Student: The target is diguanylate cyclase, with this sequence: MSAMSLSHYNLRADREKMALLKDFYCEFVGLKVGPRAALNSYGFWLYASDQAVLHLSEIRSGEQRQSELKTSFDHVAFNCVDSQAMQEKLQQAGIVYRLAEIPASEGFPTQQQIFFNDPLGNGIELNFV

The starting minibinder is: VSKNTRFRVLLLTAIDSYGEELEYIVAFDAPRSATEAELVAIATRRAKRLDPDLDFVLKKILQ

This is the structural model for those sequences.
Amino acid sequence: MSAMSLSHYNLRADREKMALLKDFYCEFVGLKVGPRAALNSYGFWLYASDQAVLHLSEIRSGEQRQSELKTSFDHVAFNCVDSQAMQEKLQQAGIVYRLAEIPASEGFPTQQQIFFNDPLGNGIELNFV
Amino acid sequence: VSKNTRFRVLLLTAIDSYGEELEYIVAFDAPRSATEAELVAIATRRAKRLDPDLDFVLKKILQ
Repeated sequence: MSAMSLSHYNLRADREKMALLKDFYCEFVGLKVGPRAALNSYGFWLYASDQAVLHLSEIRSGEQRQSELKTSFDHVAFNCVDSQAMQEKLQQAGIVYRLAEIPASEGFPTQQQIFFNDPLGNGIELNFV
Repeated sequence: VSKNTRFRVLLLTAIDSYGEELEYIVAFDAPRSATEAELVAIATRRAKRLDPDLDFVLKKILQ
């Protein structure tokens, strides 16, 4: 018995913040809005290739979520292409980011990484090989 | 004629993580007359939004 793969993760926000997240992940991660199952709730499914990897769901009435509280959850990473083009987008938008490189080692090619936050302070890593 | 220009400020952490310095890139518009100290202050404030507990030193300013 084992997990076969990661399916998706979920962010919950009100509609105004959800629109900011949707536009941000489409622009700066390259996800696309795509088909969503017939649900009674408001939300979006954002796709990398053919997989809805990020679900956005509306918060429920009376639901409270703390922003800026640090937990052990730090970030989500996406495999991407064309680091220079992404850096130009981030710079044009005035989004601060951290650039790192993991040198090649046995079984692991050189990786370039870009770290930044989404509009609600959730960490994003983009990986380039 | 232009009063503002686009700056790219590259900062390094003052504290070495993993034995390597981490590079932060901050881009913004500011007056052409802005001093190095003013540009570094803006860039540092913005880098602290990403990593509030780190100290930064200037690596380079590009236009």

Tutor: All structures and outcomes here are computed predictions, not measurements.

Student: In the first round, is Y24N with A47M better, worse or the same as the start?

Tutor: Far worse, by prediction. Binder Tyr24 originally rests against target Arg98, and Ala47, in the binder's helix, grazes target Val96. The variant has no reliable placement. Losing the ring or crowding the helix could be responsible.

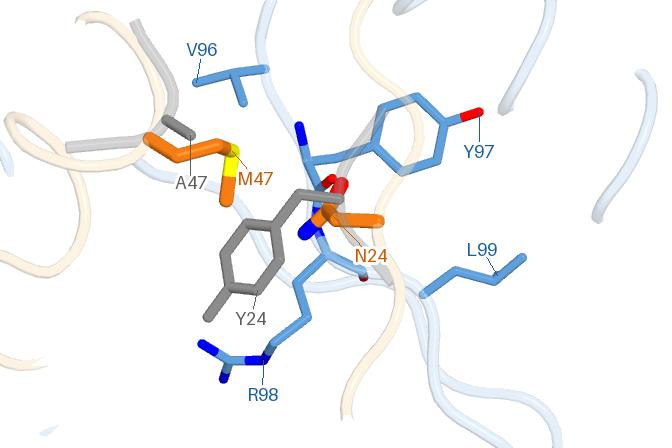
Y24N and A47M overlaid on the earlier pose near target Val96 and Arg98, with old side chains gray, new ones orange and target residues blue. Here and below, any dashes link polar atoms that lie close in one sampled model; the text counts only contacts that most of the models share.

Student: Could I25Q weaken the interaction?

Tutor: Unlikely; it is predicted to strengthen it. Ile25, on the binder's second strand, touches target Gln91, Tyr97 and Leu99. Glutamine keeps the backbone pairing with Tyr97 and adds hydrogen bonds to Gln91 and Tyr97, which may explain the gain. Binder Phe7 and Val9 also settle against Gln91, while binder Arg6 loses its bonds to the target backbone. This becomes the working design.

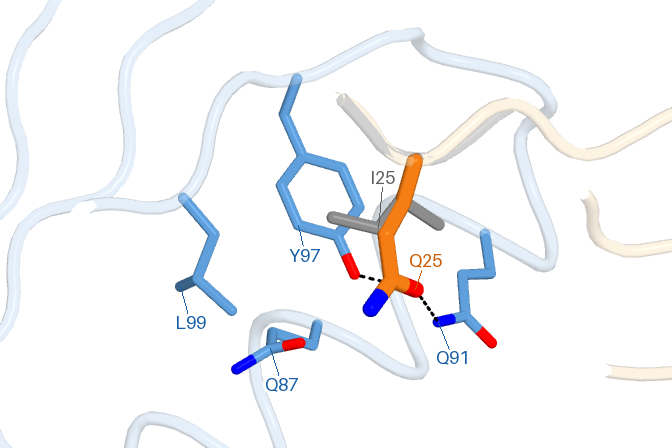
I25Q beside target Gln91, Tyr97 and Leu99.

Student: Is E23A with Q25E and R46K an upgrade?

Tutor: No, a large predicted downgrade. Binder Glu25 keeps the backbone pairing but loses glutamine's side-chain bonds to target Gln91 and Tyr97, plausibly because glutamate cannot donate hydrogen bonds. Binder Phe7 and Val9 also leave Gln91. Positions 23 and 46 keep their contacts, though they may share the blame.

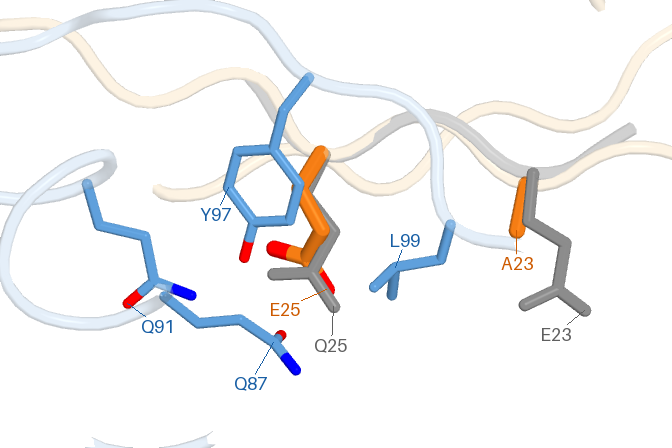
Q25E and E23A near target Gln91, Tyr97 and Leu99.

Student: Does L22G with L50V leave binding intact?

Tutor: No, it severely impairs predicted binding. Leu50, in the binder's helix, reaches target Val96, Tyr97, Phe116 and Asn117, whereas the shorter valine reaches only Val96. On the second strand, Gly22 gives up most of leucine's contact with target Arg98. Either loss of packing could matter.

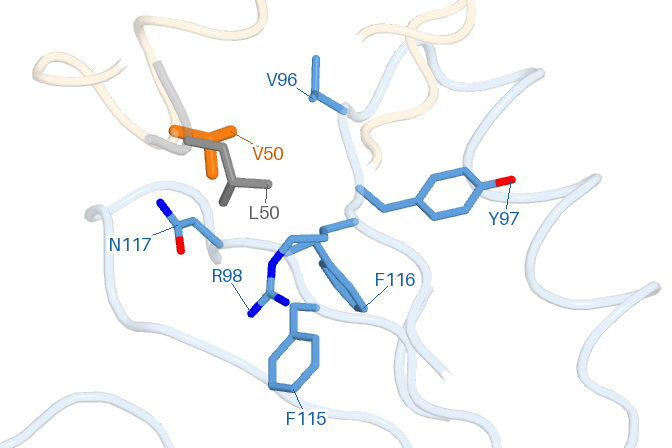
L50V facing target Val96, Tyr97, Phe116 and Asn117.

Student: How does L50F with D51E compare with the working design?

Tutor: Better, in the prediction. Binder Phe50 keeps leucine's partners and adds target Phe115, while Glu51, in a binder loop, loses aspartate's faint touch on target Arg98. A larger ring covering this mostly hydrophobic patch is the likely benefit, though neither substitution is tested alone. Both carry forward.

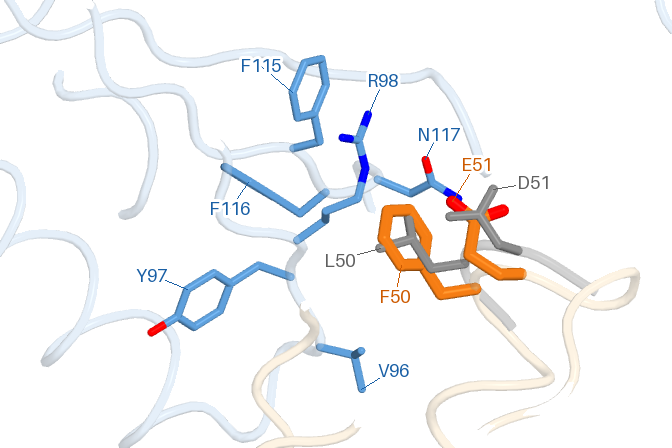
L50F and D51E near target Val96, Arg98, Phe115 and Phe116.

Student: Could Y24W with A27Y weaken the interaction?

Tutor: Yes, it is expected to weaken it greatly. On the binder's second strand, Tyr24 lies against target Arg98 and Ala27 against target Gln91. Both replacements are bulkier and may not fit, but there is no dependable modelled complex to inspect.

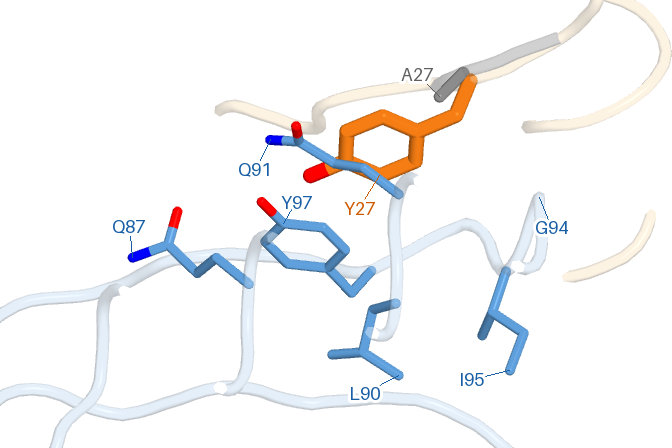
A27Y overlaid on the earlier pose near target Gln91, Gly94 and Ile95.

Student: Is A27F alone an upgrade?

Tutor: No, a steep computed downgrade. Phenylalanine touches target Gln91 as alanine does, but binder Phe7 and Val9 lose their hold on the target helix. The ring may wedge the binder's first strand away.

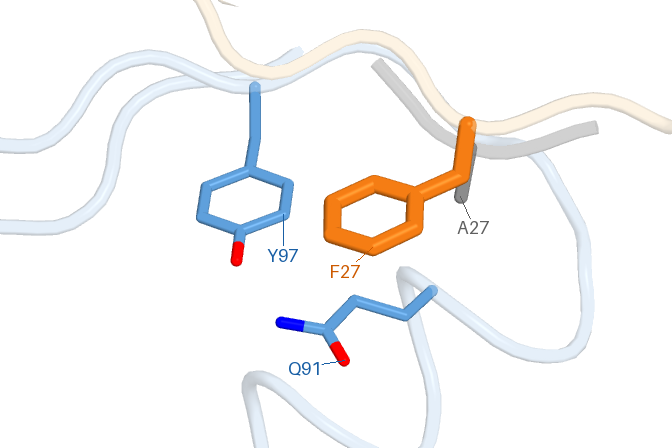
A27F beside target Gln91 and Tyr97.

Student: Does Y24I leave binding intact?

Tutor: No, predicted binding suffers badly, and no trustworthy pose emerges. Isoleucine is hydrophobic but lacks tyrosine's flat face, suggesting that target Arg98 favors an aromatic partner.

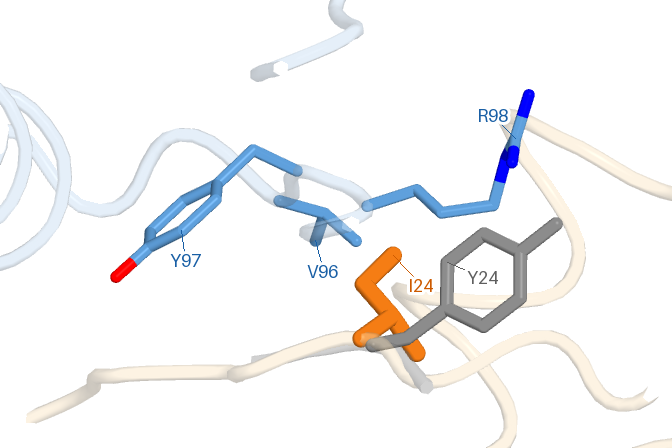
Y24I overlaid on the earlier pose near target Val96, Tyr97 and Arg98.

Student: Is S2G with Q25I and R46K better, worse or the same?

Tutor: Better, as modelled, and all three enter the working design. Binder Ile25 trades glutamine's side-chain hydrogen bonds for packing against target Gln91, still pairing with target Tyr97. Binder position 2 has no lasting contact before or after, and position 46 still skims target Val96. The contacts don't explain the gain. Although this reverses I25Q, other positions now differ, so isoleucine cannot take the credit alone.

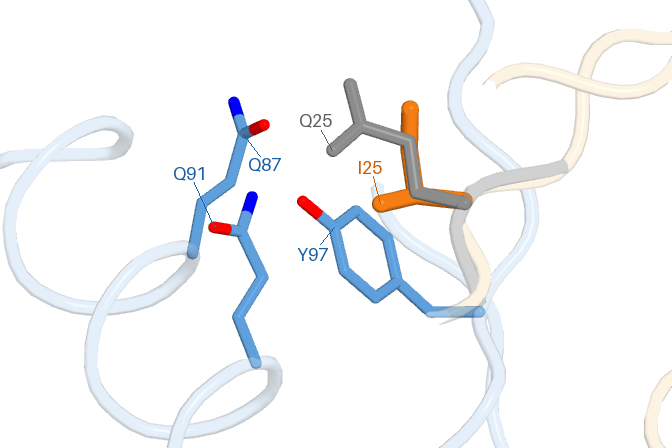
Q25I beside target Gln87, Gln91 and Tyr97.

Student: Could Y24A with K46A weaken the interaction?

Tutor: Yes, sharply, according to the prediction. Binder Ala24 only brushes target Tyr97 and Arg98, and position 46 stays marginal. Arg98 gains contact with binder Phe50 and a salt bridge to binder Glu51, apparently too little to replace the tyrosine ring.

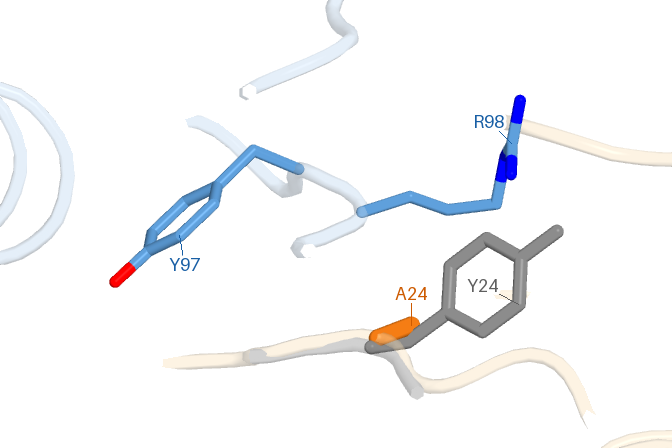
Y24A beside target Tyr97 and Arg98.

Student: Is F7Q with A27S an upgrade?

Tutor: No, more of a predicted sidegrade, so it isn't kept. Binder Gln7 replaces ring packing against target Gln91 and Gln92 with hydrogen bonds. Binder Ser27 bonds to the Gln91 backbone, and Lys46 to that of target Gly94. These bonds may only repay the lost packing and the cost of shedding water.

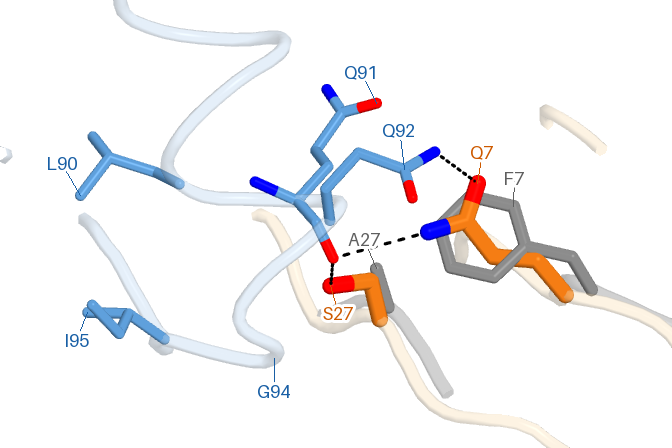
A27S and F7Q near target Gln91, Gln92 and Gly94.

Student: Does V9I with A27G leave binding intact?

Tutor: Yes, predicted binding is essentially untouched, and the working design stays. Binder Ile9 meets target Gln91 as valine does, while Gly27 hardly reaches it and Phe7 leaves it. Binder Ile25 picks up target Leu99, perhaps compensating.

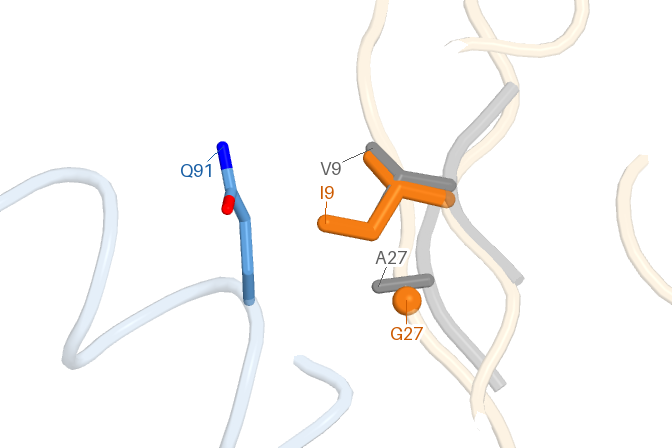
A27G and V9I around target Gln91.

Student: Is E23L with Y24F better, worse or the same?

Tutor: About the same in the model, and neither is adopted. Binder position 23 pairs with target Leu99 through its backbone, which leucine preserves. Binder Phe24 still lies against target Arg98, suggesting that tyrosine's hydroxyl is dispensable.

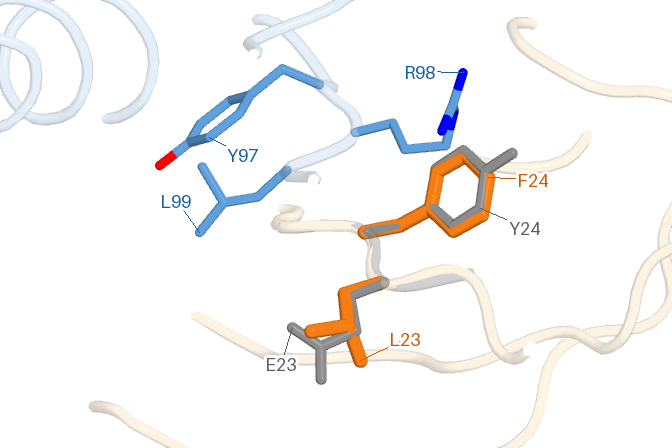
E23L and Y24F along target Tyr97, Arg98 and Leu99.

Student: Could A27Q weaken the interaction?

Tutor: Yes, a large loss is predicted. Glutamine keeps contact with target Gln91 and adds a bond to the backbone of target Ile95, yet binder Phe7 and Val9 come off the target helix. As with A27F, size seems to be the problem.

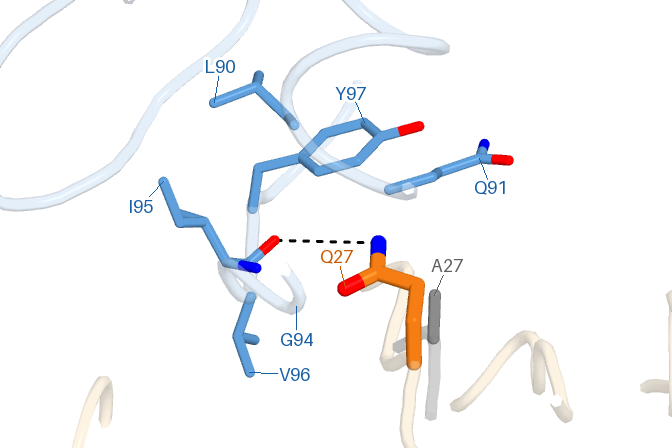
A27Q near target Gln91, Gly94 and Ile95.

Student: Is A27T with K46T an upgrade?

Tutor: No, a predicted downgrade. Binder Thr27 bonds to the backbone of target Gln91, and Thr46 sits more firmly on target Val96 than lysine, but binder Val9 loses Gln91. Threonine's branch may already be too much at 27, though its effect isn't isolated.

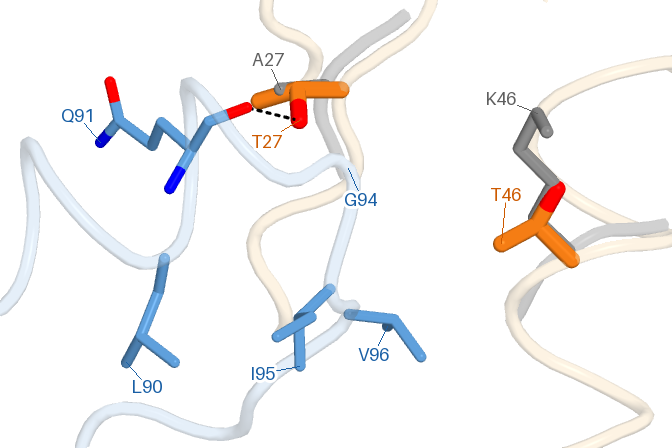
A27T and K46T near target Gln91 and Val96.

Student: Does V9Y with Y24W and A27V leave binding intact?

Tutor: No, modelled binding is heavily impaired. Binder Val9 and Ala27 normally meet target Gln91, and Tyr24 meets target Arg98. All three grow, so crowding is plausible, but the variant's placement is too uncertain to single one out.

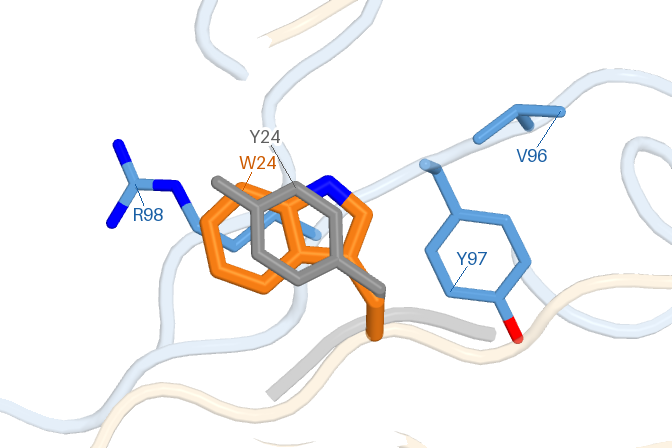
Y24W near target Val96, Tyr97 and Arg98.

Student: Is A47T better, worse or the same?

Tutor: Far worse, as computed. Threonine presses on target Val96, which alanine only grazes. Binder Phe7 and Val9 lose the target helix, although binder Arg6 bonds there again and Ile25 reaches target Leu99. The added bulk may shift how the binder sits.

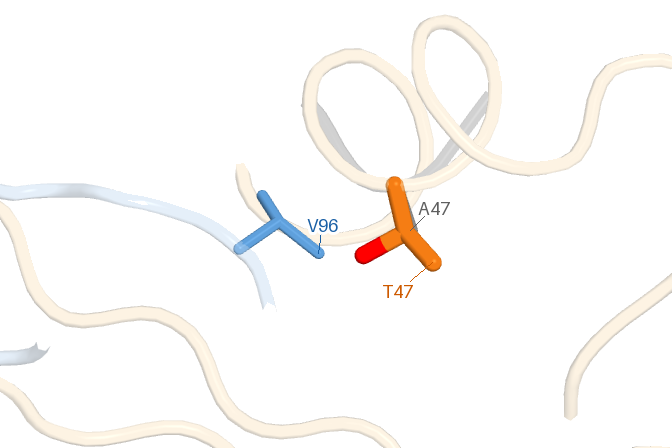
A47T beside target Val96.

Student: Could A47P weaken the interaction?

Tutor: Yes, it is predicted to weaken it severely. Proline loses alanine's light touch on target Val96, and binder Phe50 leaves target Val96 and Tyr97, though binder Arg49 finds target Asn117. Lacking a backbone hydrogen-bond donor, proline probably distorts the helix carrying Phe50.

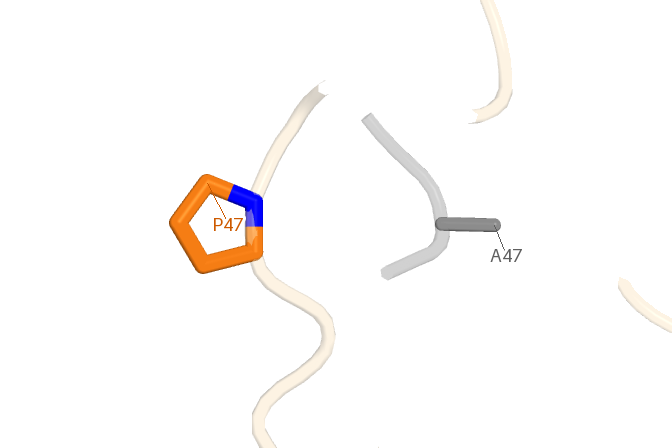
A47P, with the old binder overlaid on the new pose.

Student: Which design is best overall?

Tutor: The one from round nine, predicted to be far better than the start, with a confidently modelled interface. It carries S2G, R46K, L50F and D51E, with position 25 back at isoleucine: VGKNTRFRVLLLTAIDSYGEELEYIVAFDAPRSATEAELVAIATRKAKRFEPDLDFVLKKILQ

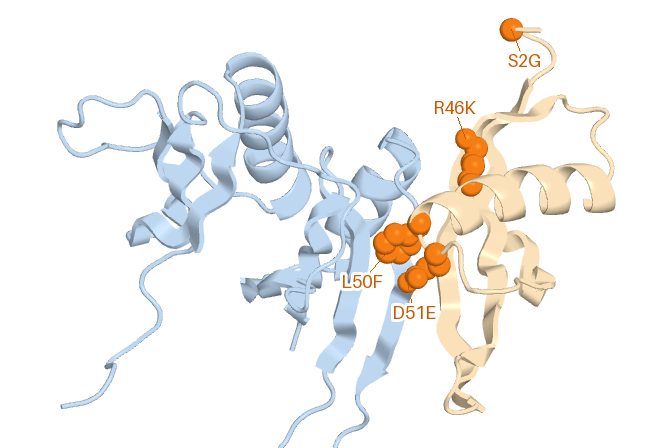
The final complex, with the target pale blue, the binder pale orange and side chains that differ from the start as orange spheres.

Student: What does this target want from a binder?

Tutor: The predictions favor a strand whose backbone at positions 23 and 25 pairs with target Leu99 and Tyr97, with isoleucine or glutamine at 25. They favor tyrosine or phenylalanine at binder position 24, joining Leu22 against target Arg98. The best design also rests Val26 on target Val96 and spreads Phe50 across the patch around target Tyr97, Phe115 and Phe116.

They also favor a small residue at binder position 27, apparently letting Phe7 and Val9 reach the target helix at Gln91. Alanine fits, and serine and glycine are tolerated in the combinations tried. At binder position 47, alanine fares best.

They disfavor bulk at 27 or 47, proline at 47, and variants with tryptophan or a nonaromatic residue at 24. Glutamate at 25 and shorter side chains at 22 and 50 are also suspect, though seen only alongside other substitutions.